Scientist: The target is an N-acetyltransferase domain-containing protein, with this sequence: MKVGIKVTNNNEHNVEIREAVGSDAKTIIDFYQMVGGETDFLSFGKGEFKRDVIEYKKEIEQTRSQSNSIMILALIQHEIVGIATIHSSQRERSKHSGTLGIVIAKAFAGKGIGKTLMNELLGWASTNGITRKINLATREDNAHAIKLYKQLGFEQEGVIRKETFMNGRYYDTIMMGLFL

The starting minibinder is: MLRVEVYREDDPETILESFDLEDGGYKTAPDPLDPDSDFFFAFYAQIDEDGFWIVIIRRVPAERRASYTADDFR

Backbone model:
């Protein structure tokens, strides 16, 4: 049995940053389905993110049980506005190396939520006793994200050429890494 | 000022614990459903540069309780 946490403010907007729990499964699926239709930068479009709710609840609970993996949510008025994750292998030779993913709803871009989520993930990773490297991938034309990642200390490690085709054009994927 | 309320996920109408946080406020709480839990909760609130309240909630390993402070959020 798990505790829930609720934050309220009568007269001010608040952003809640917390770890996902299994009961968030439906809301997280709905968020990913929505954001897939808002931007060209995700590997999936609107409605392409499909998961069974019961199975996704188990995936969230499994991530929560792993000392080197985490999913955190940014919420405003109980609605998800951003999701940030580190997913890591449980194999001894690679468990030190995690892969970061982050998505912010378009309506809330530019409000500092992305930087807050990144800082939370990096702080968590630095103190979990296992993670020593964080990897990410971003499309070459995602200039704002690349600037943020460089400011946080990420360095380019490679390029996957023409990984994405969209709107009649091919895009390269920039691979970046950060040693902790 | 933010109000934090802790409840059972299957009974959200029953508040198990509540407290307020000011800008820069910090609190910890044990798991009210499992006092022997391997984790405790840590809460930190701040007003960001745009005037929005941000509250960060972490699940922290219990062995870190004696050394965990507000500075871990800063």
């Amino acid at each position: 049995m798990k505790v829930g946490i609720k934050v309220t403010n009568n007269n001010e907007h608040n952003v809640e940053i917390r770890e996902a729990v299994g009961s968030d499964a439906k809301t997280i699926i709905d968020f990913y389905q929505m954001v897939g239709g808002e931007t060209d930068f995700l590997s999936f479009g609107k409605g392409e993110f499909k998961r069974d709710v019961i199975e996704y609840k188990k995936e969230i609970e499994q991530t929560r049980s792993q000392s080197n993996s985490i999913m955190i949510l940014a919420l405003i008025q109980h609605e998800i506005v951003g999701i940030a994750t580190i997913h890591s292998s449980q194999r001894e030779r690679s468990k030190h190396s995690g892969t970061l993913g982050i998505v912010i709803a378009k309506a809330f871009a530019g409000k500092g939520i992305g930087k807050t989520l990144m800082n939370e993930l990096l702080g968590w990773a630095s103190t979990n006793g296992i993670t020593r490297k964080i990897n990410l991938a971003t499309r070459e034309d995602n200039a704002h994200a690349i600037k943020l990642y460089k400011q946080l200390g990420f360095e380019q490690e490679g390029v996957i050429r023409k990984e994405t085709f969209m709107n009649g054009r091919y895009y390269d994927t920039i691979m970046m890494g950060l040693f902790l | 000022m933010l109000r934090v309320e802790v409840y059972r996920e299957d009974d959200p109408e029953t508040i198990l614990e509540s407290f307020d946080l000011e800008d820069g406020g910090y609190k910890t709480a044990p798991d009210p459903l499992d006092p022997d839990s391997d984790f405790f909760f840590a809460f930190y609130a701040q007003i960001d540069e745009d005037g929005f309240w941000i509250v960060i909630i972490r699940r922290v390993p219990a062995e870190r309780r004696a050394s965990y402070t507000a500075d871990d959020f800063r």

Colleague: All structures and outcomes here are computed predictions, and none has been checked by experiment.

Scientist: The first step changes the binder's V to I at position 4, E to Y at position 9 and I to E at position 57. How does it fare?

Colleague: It scores below the start, which stays. Loop residue Y9 reaches more of the target but loses a hydrogen bond to its S23. Strand residue 57 had packed against the target's E16 and now puts a negative charge beside it. Repulsion is plausible, though no replacement is isolated.

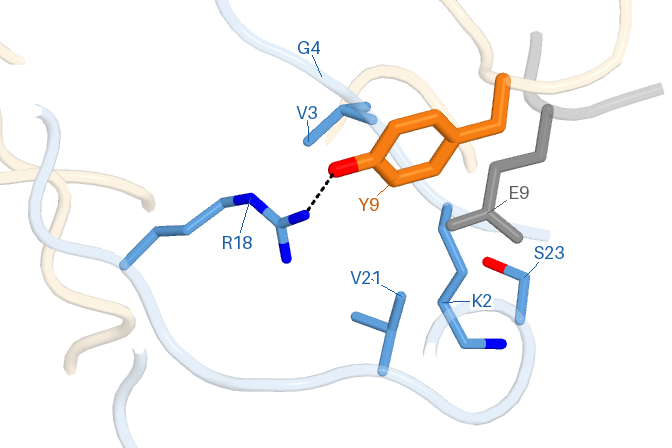
E to Y at position 9 near the target's K2, V3, R18 and S23, with the old side chain gray, the new one orange and target residues blue. Only one of the repeated predictions is pictured each time, with dashes for its possible hydrogen bonds; the text counts only contacts that most of the models share.

Scientist: What about R to M at position 8 and E to A at position 9?

Colleague: That scores level with the start and is dropped. Packing on the target's M1 and the bond to its S23 disappear, but A9 keeps the backbone hydrogen bond to its K2. Both old side chains seem dispensable.

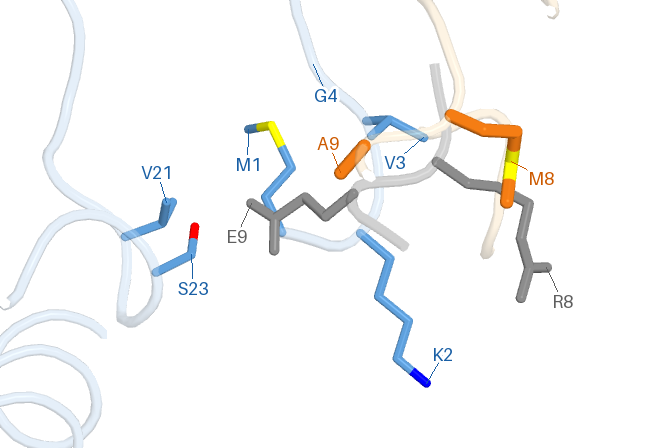
R to M at position 8 and E to A at position 9, with the target's M1, K2, V3 and S23.

Scientist: And V to Q at position 4, F to Y at position 43 and F to E at position 52?

Colleague: The design scores far below the start. Q4 and Y43 both lie against the target's I5. Position 52 trades aromatic packing on the target's H13 for a hydrogen bond to its N11. Losing that ring may hurt, as may added polarity around I5.

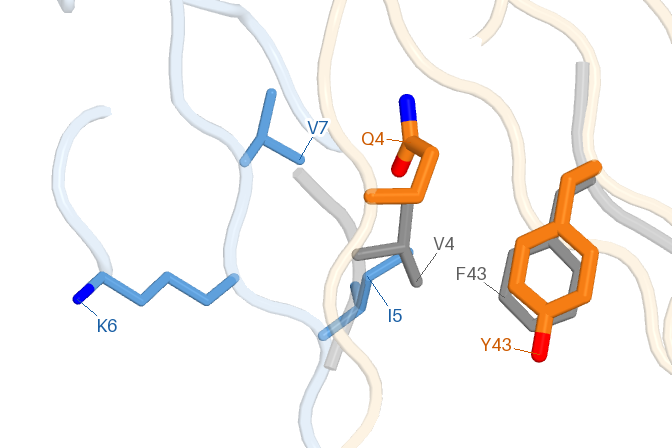
V to Q at position 4 and F to Y at position 43, beside the target's I5, K6 and V7.

Scientist: Suppose we take R to K at position 3 and R to Y at position 8?

Colleague: The pair ties with the start, so neither is kept. K3 retains the backbone bond to the target's T8, which needs no particular side chain, and Y8 still rests on the target's M1.

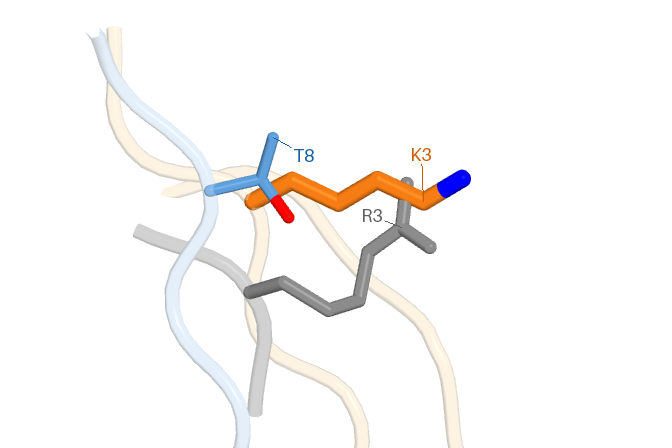
R to K at position 3, beside the target's T8.

Scientist: How about F to Y at position 41 and I to T at position 56?

Colleague: Again there is little difference, and the start stands. Position 41 leaves the target's V3 and I5, so that packing appears optional. The smaller T56 still meets the target's I17.

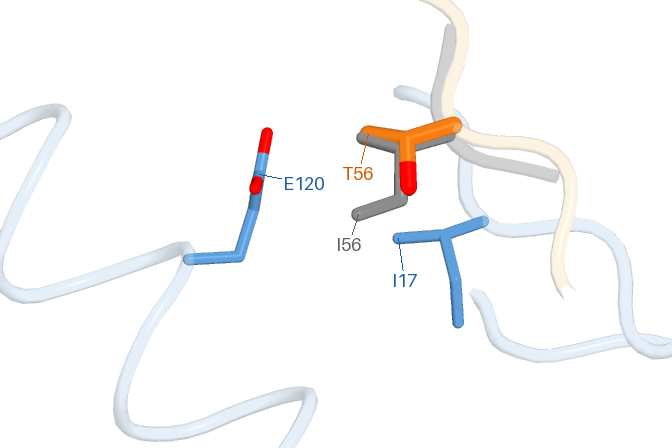
I to T at position 56, with the target's I17 and E120.

Scientist: What happens with D to E at position 10 and R to K at position 59?

Colleague: It scores far below the start. E10 gains packing on the target's M1. R59 had a salt bridge to the target's E19, plus packing and a hydrogen bond to the backbone of its R64. Lysine loses these yet remains near R64's positive charge. Arginine's branched tip probably bridges partners that lysine cannot.

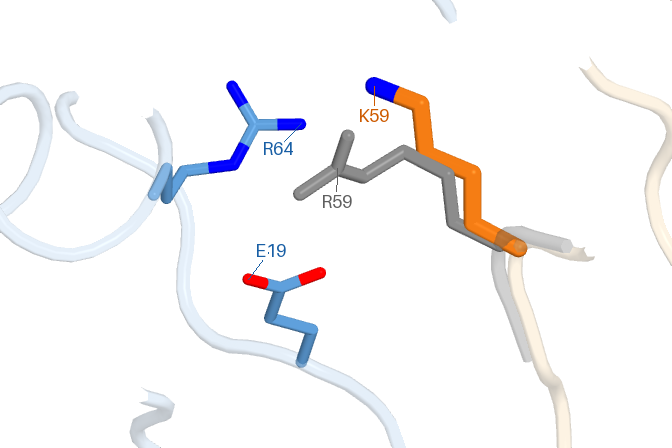
R to K at position 59, with the target's E19 and R64.

Scientist: Next, E to Q at position 5, R to D at position 8 and V to L at position 55?

Colleague: This step scores above the start and becomes the best design so far. All three lose side-chain contacts, including the salt bridge from E5 to the target's K6, while the backbone bonds of positions 5 and 55 hold. Binder V6 gains packing on the target's I5, and binder I56 on its E120. The strands may sit better, but no single replacement can be credited.

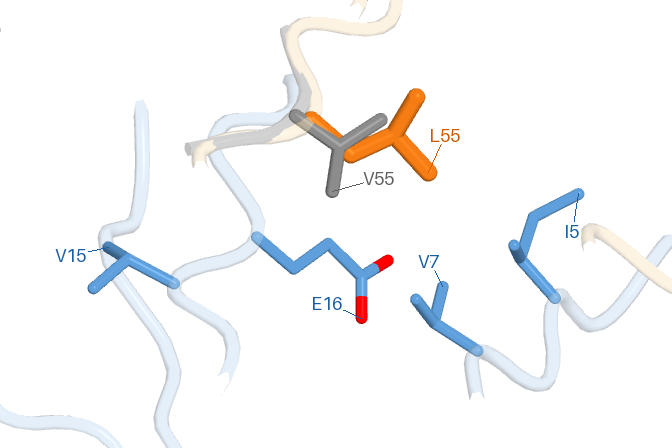
V to L at position 55, among the target's I5, V7, V15 and E16.

Scientist: From there, V to N at position 4 and E to D at position 9?

Colleague: It scores on a par with the best design so far and is set aside. The pose shifts: D9 pairs with the target's G4 instead of its K2 and forms a salt bridge with its K6. The binder's first strand slides along the target to no net benefit.

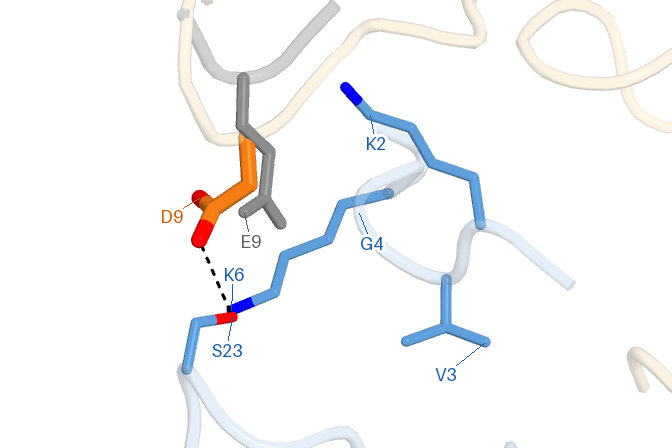
E to D at position 9, with the target's K2, G4, K6 and S23.

Scientist: And A to I at position 29 with L to K at position 33?

Colleague: Together they score above the best design so far and carry forward. Position 29 has no lasting target contact either way, and loop residue 33 keeps the target's V3 while leaving its K2. The contacts do not explain the gain.

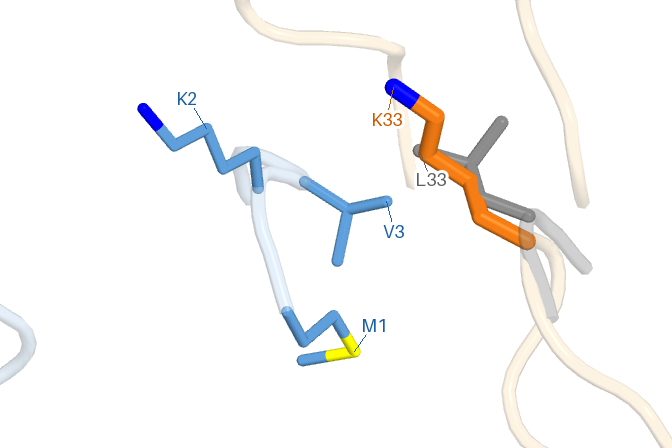
L to K at position 33, near the target's M1, K2 and V3.

Scientist: What of R to T at position 3 and D to A at position 8?

Colleague: The result is essentially unchanged, so neither stays. T3 preserves the backbone bond to the target's T8, and position 8 still only grazes the target. Both sites look tolerant.

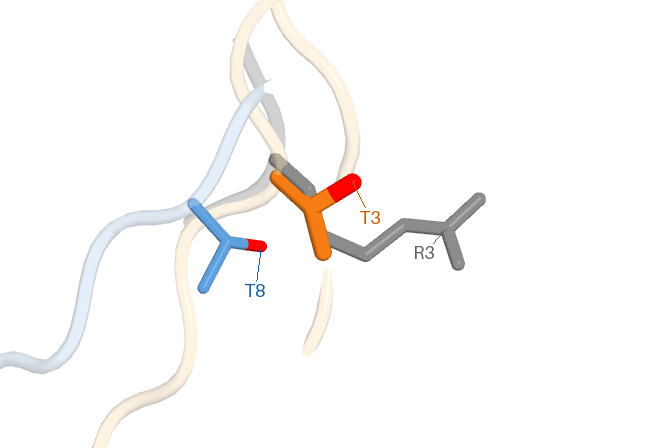
R to T at position 3, next to the target's T8.

Scientist: Then K to E at position 33 and I to L at position 57?

Colleague: That scores below the best design so far. E33 adds a hydrogen bond to the backbone of the target's V3, but L57 loses packing on its E16. Binder R59 also loses its bonds to the target's E19 and R64, perhaps because the reshaped side chain nearby disturbs it.

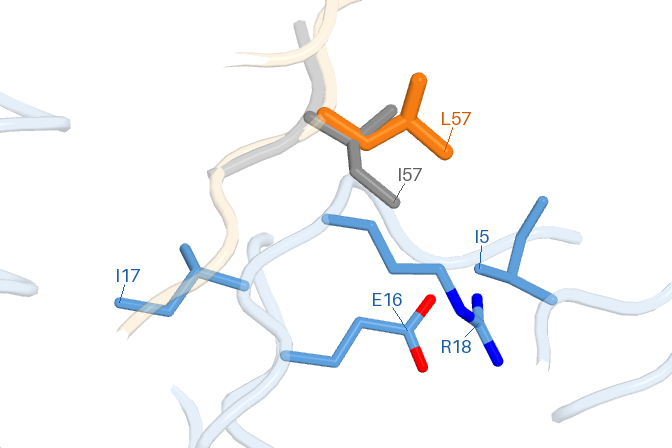
I to L at position 57, with the target's I5, E16, I17 and R18.

Scientist: How do M to F at position 1 and R to K at position 58 do?

Colleague: They score far below the best design so far, and the binder has no reliable predicted placement. Its M1 had only brushed the target, whereas R58 formed a salt bridge with the target's E120. That makes the arginine the likelier loss, though there are no trustworthy new contacts to compare.

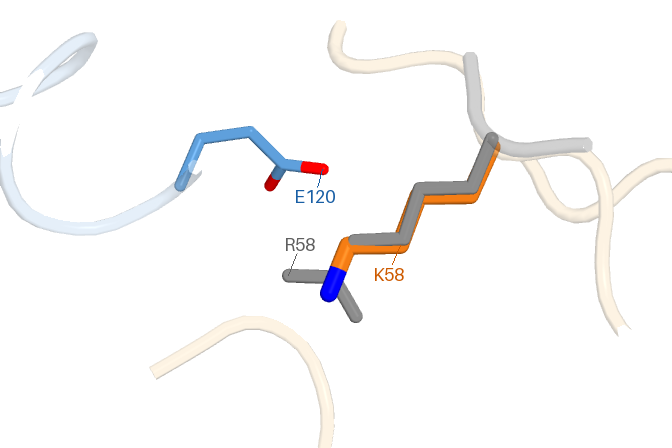
R to K at position 58, with the target's E120.

Scientist: And M to A at position 1, K to R at position 33 and F to M at position 41?

Colleague: This combination also scores far below the best design so far. A1 and R33 keep their predecessors' contacts, while position 41 comes off the target's M1. Binder R59, though unedited, again loses its bonds to the target's E19 and R64, which may account for the drop.

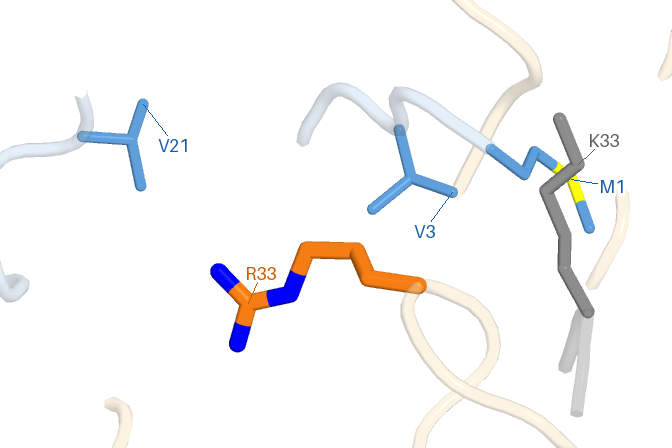
K to R at position 33, with the old binder overlaid on the new pose, near the target's M1, V3 and V21.

Scientist: What about L to K at position 2 and T to S at position 28?

Colleague: This scores above the best design so far and takes its place. The binder's new K2 still packs on the target's V7, and adds hydrogen bonds to its N14 and the backbone of its N9. Lysine's greasy stem and polar tip suit that mixed surface. Position 28 makes no stable contact, so lysine is the likelier contributor.

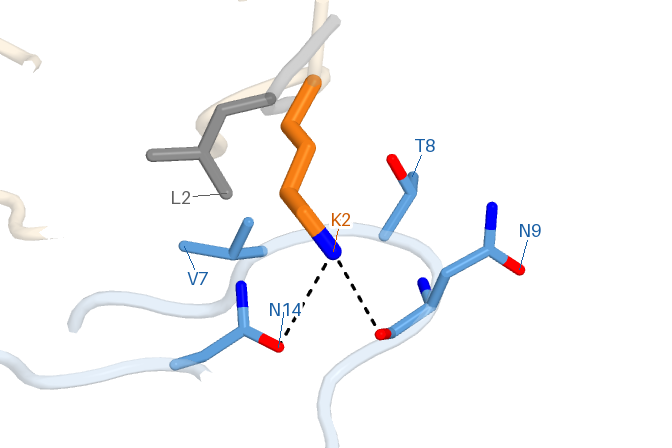
L to K at position 2, among the target's V7, T8, N9 and N14.

Scientist: Now E to M at position 9 and D to Y at position 48?

Colleague: The pair scores below the best design so far. M9 adds packing on the target's G4, and Y48 hydrogen-bonds to its T116, but binder K2 stops packing on the target's N14. These contacts leave the cause unclear.

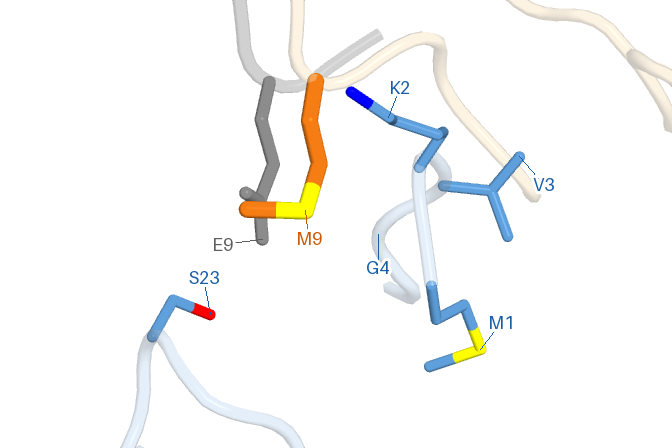
E to M at position 9, with the target's K2, V3 and G4.

Scientist: And D to E at position 10 with I to M at position 54?

Colleague: It scores about even with the best design so far and is not retained. M54 swaps the target's I17 for its V15 and T116, apparently a fair exchange. E10 hardly meets the target, and its harmlessness here points toward position 59 as the cause of the drop in step 6.

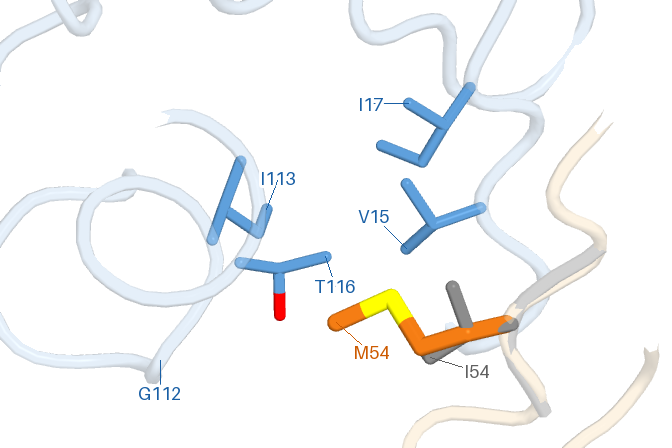
I to M at position 54, near the target's V15, I17 and T116.

Scientist: What follows from K to Y at position 2 and Y to F at position 7?

Colleague: The design scores below the best design so far. F7 keeps tyrosine's contacts with the target's G4, I5 and K6. Y2 still packs but loses the hydrogen bonds to the target's N9 and N14, supporting the idea that lysine's tip matters.

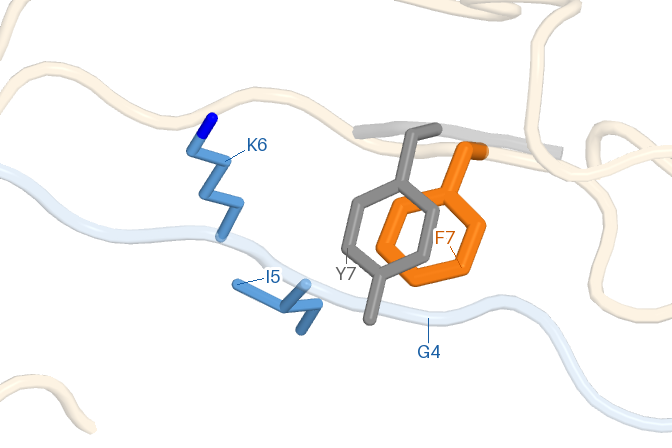
Y to F at position 7, against the target's G4, I5 and K6.

Scientist: Which design is best overall?

Colleague: The one from step 14, which also carries the replacements from steps 7 and 9. It scores far above the start, with a confidently predicted interface: MKRVQVYDEDDPETILESFDLEDGGYKSIPDPKDPDSDFFFAFYAQIDEDGFWILIIRRVPAERRASYTADDFR

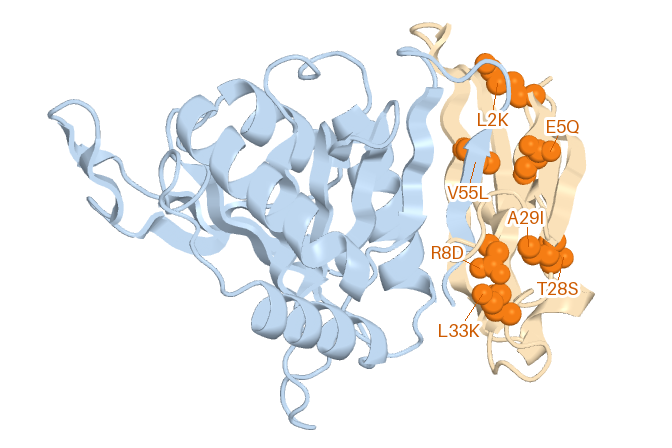
The final complex, with the target pale blue, the binder pale orange and side chains that differ from the start as orange spheres.

Scientist: So what does this target want from a binder?

Colleague: The predictions favor two binder strands paired backbone to backbone with the target. Positions 3, 5, 7 and 9 follow its K2 to T8, and positions 53, 55 and 57 follow its H13 to I17. Positions 3 and 8 accept varied side chains.

They also favor lysine at position 2 for the target's N9 and N14, phenylalanine at 52 against its H13, isoleucine at 57 against its I5 and E16, and arginines at 58 and 59 for its E120 and E19. Because replacements came in groups, these preferences are inferences. On that basis, avoid acids at 52 and 57, lysine in place of either of those arginines, and changes that pull R59 from its partners, even if they add contacts elsewhere.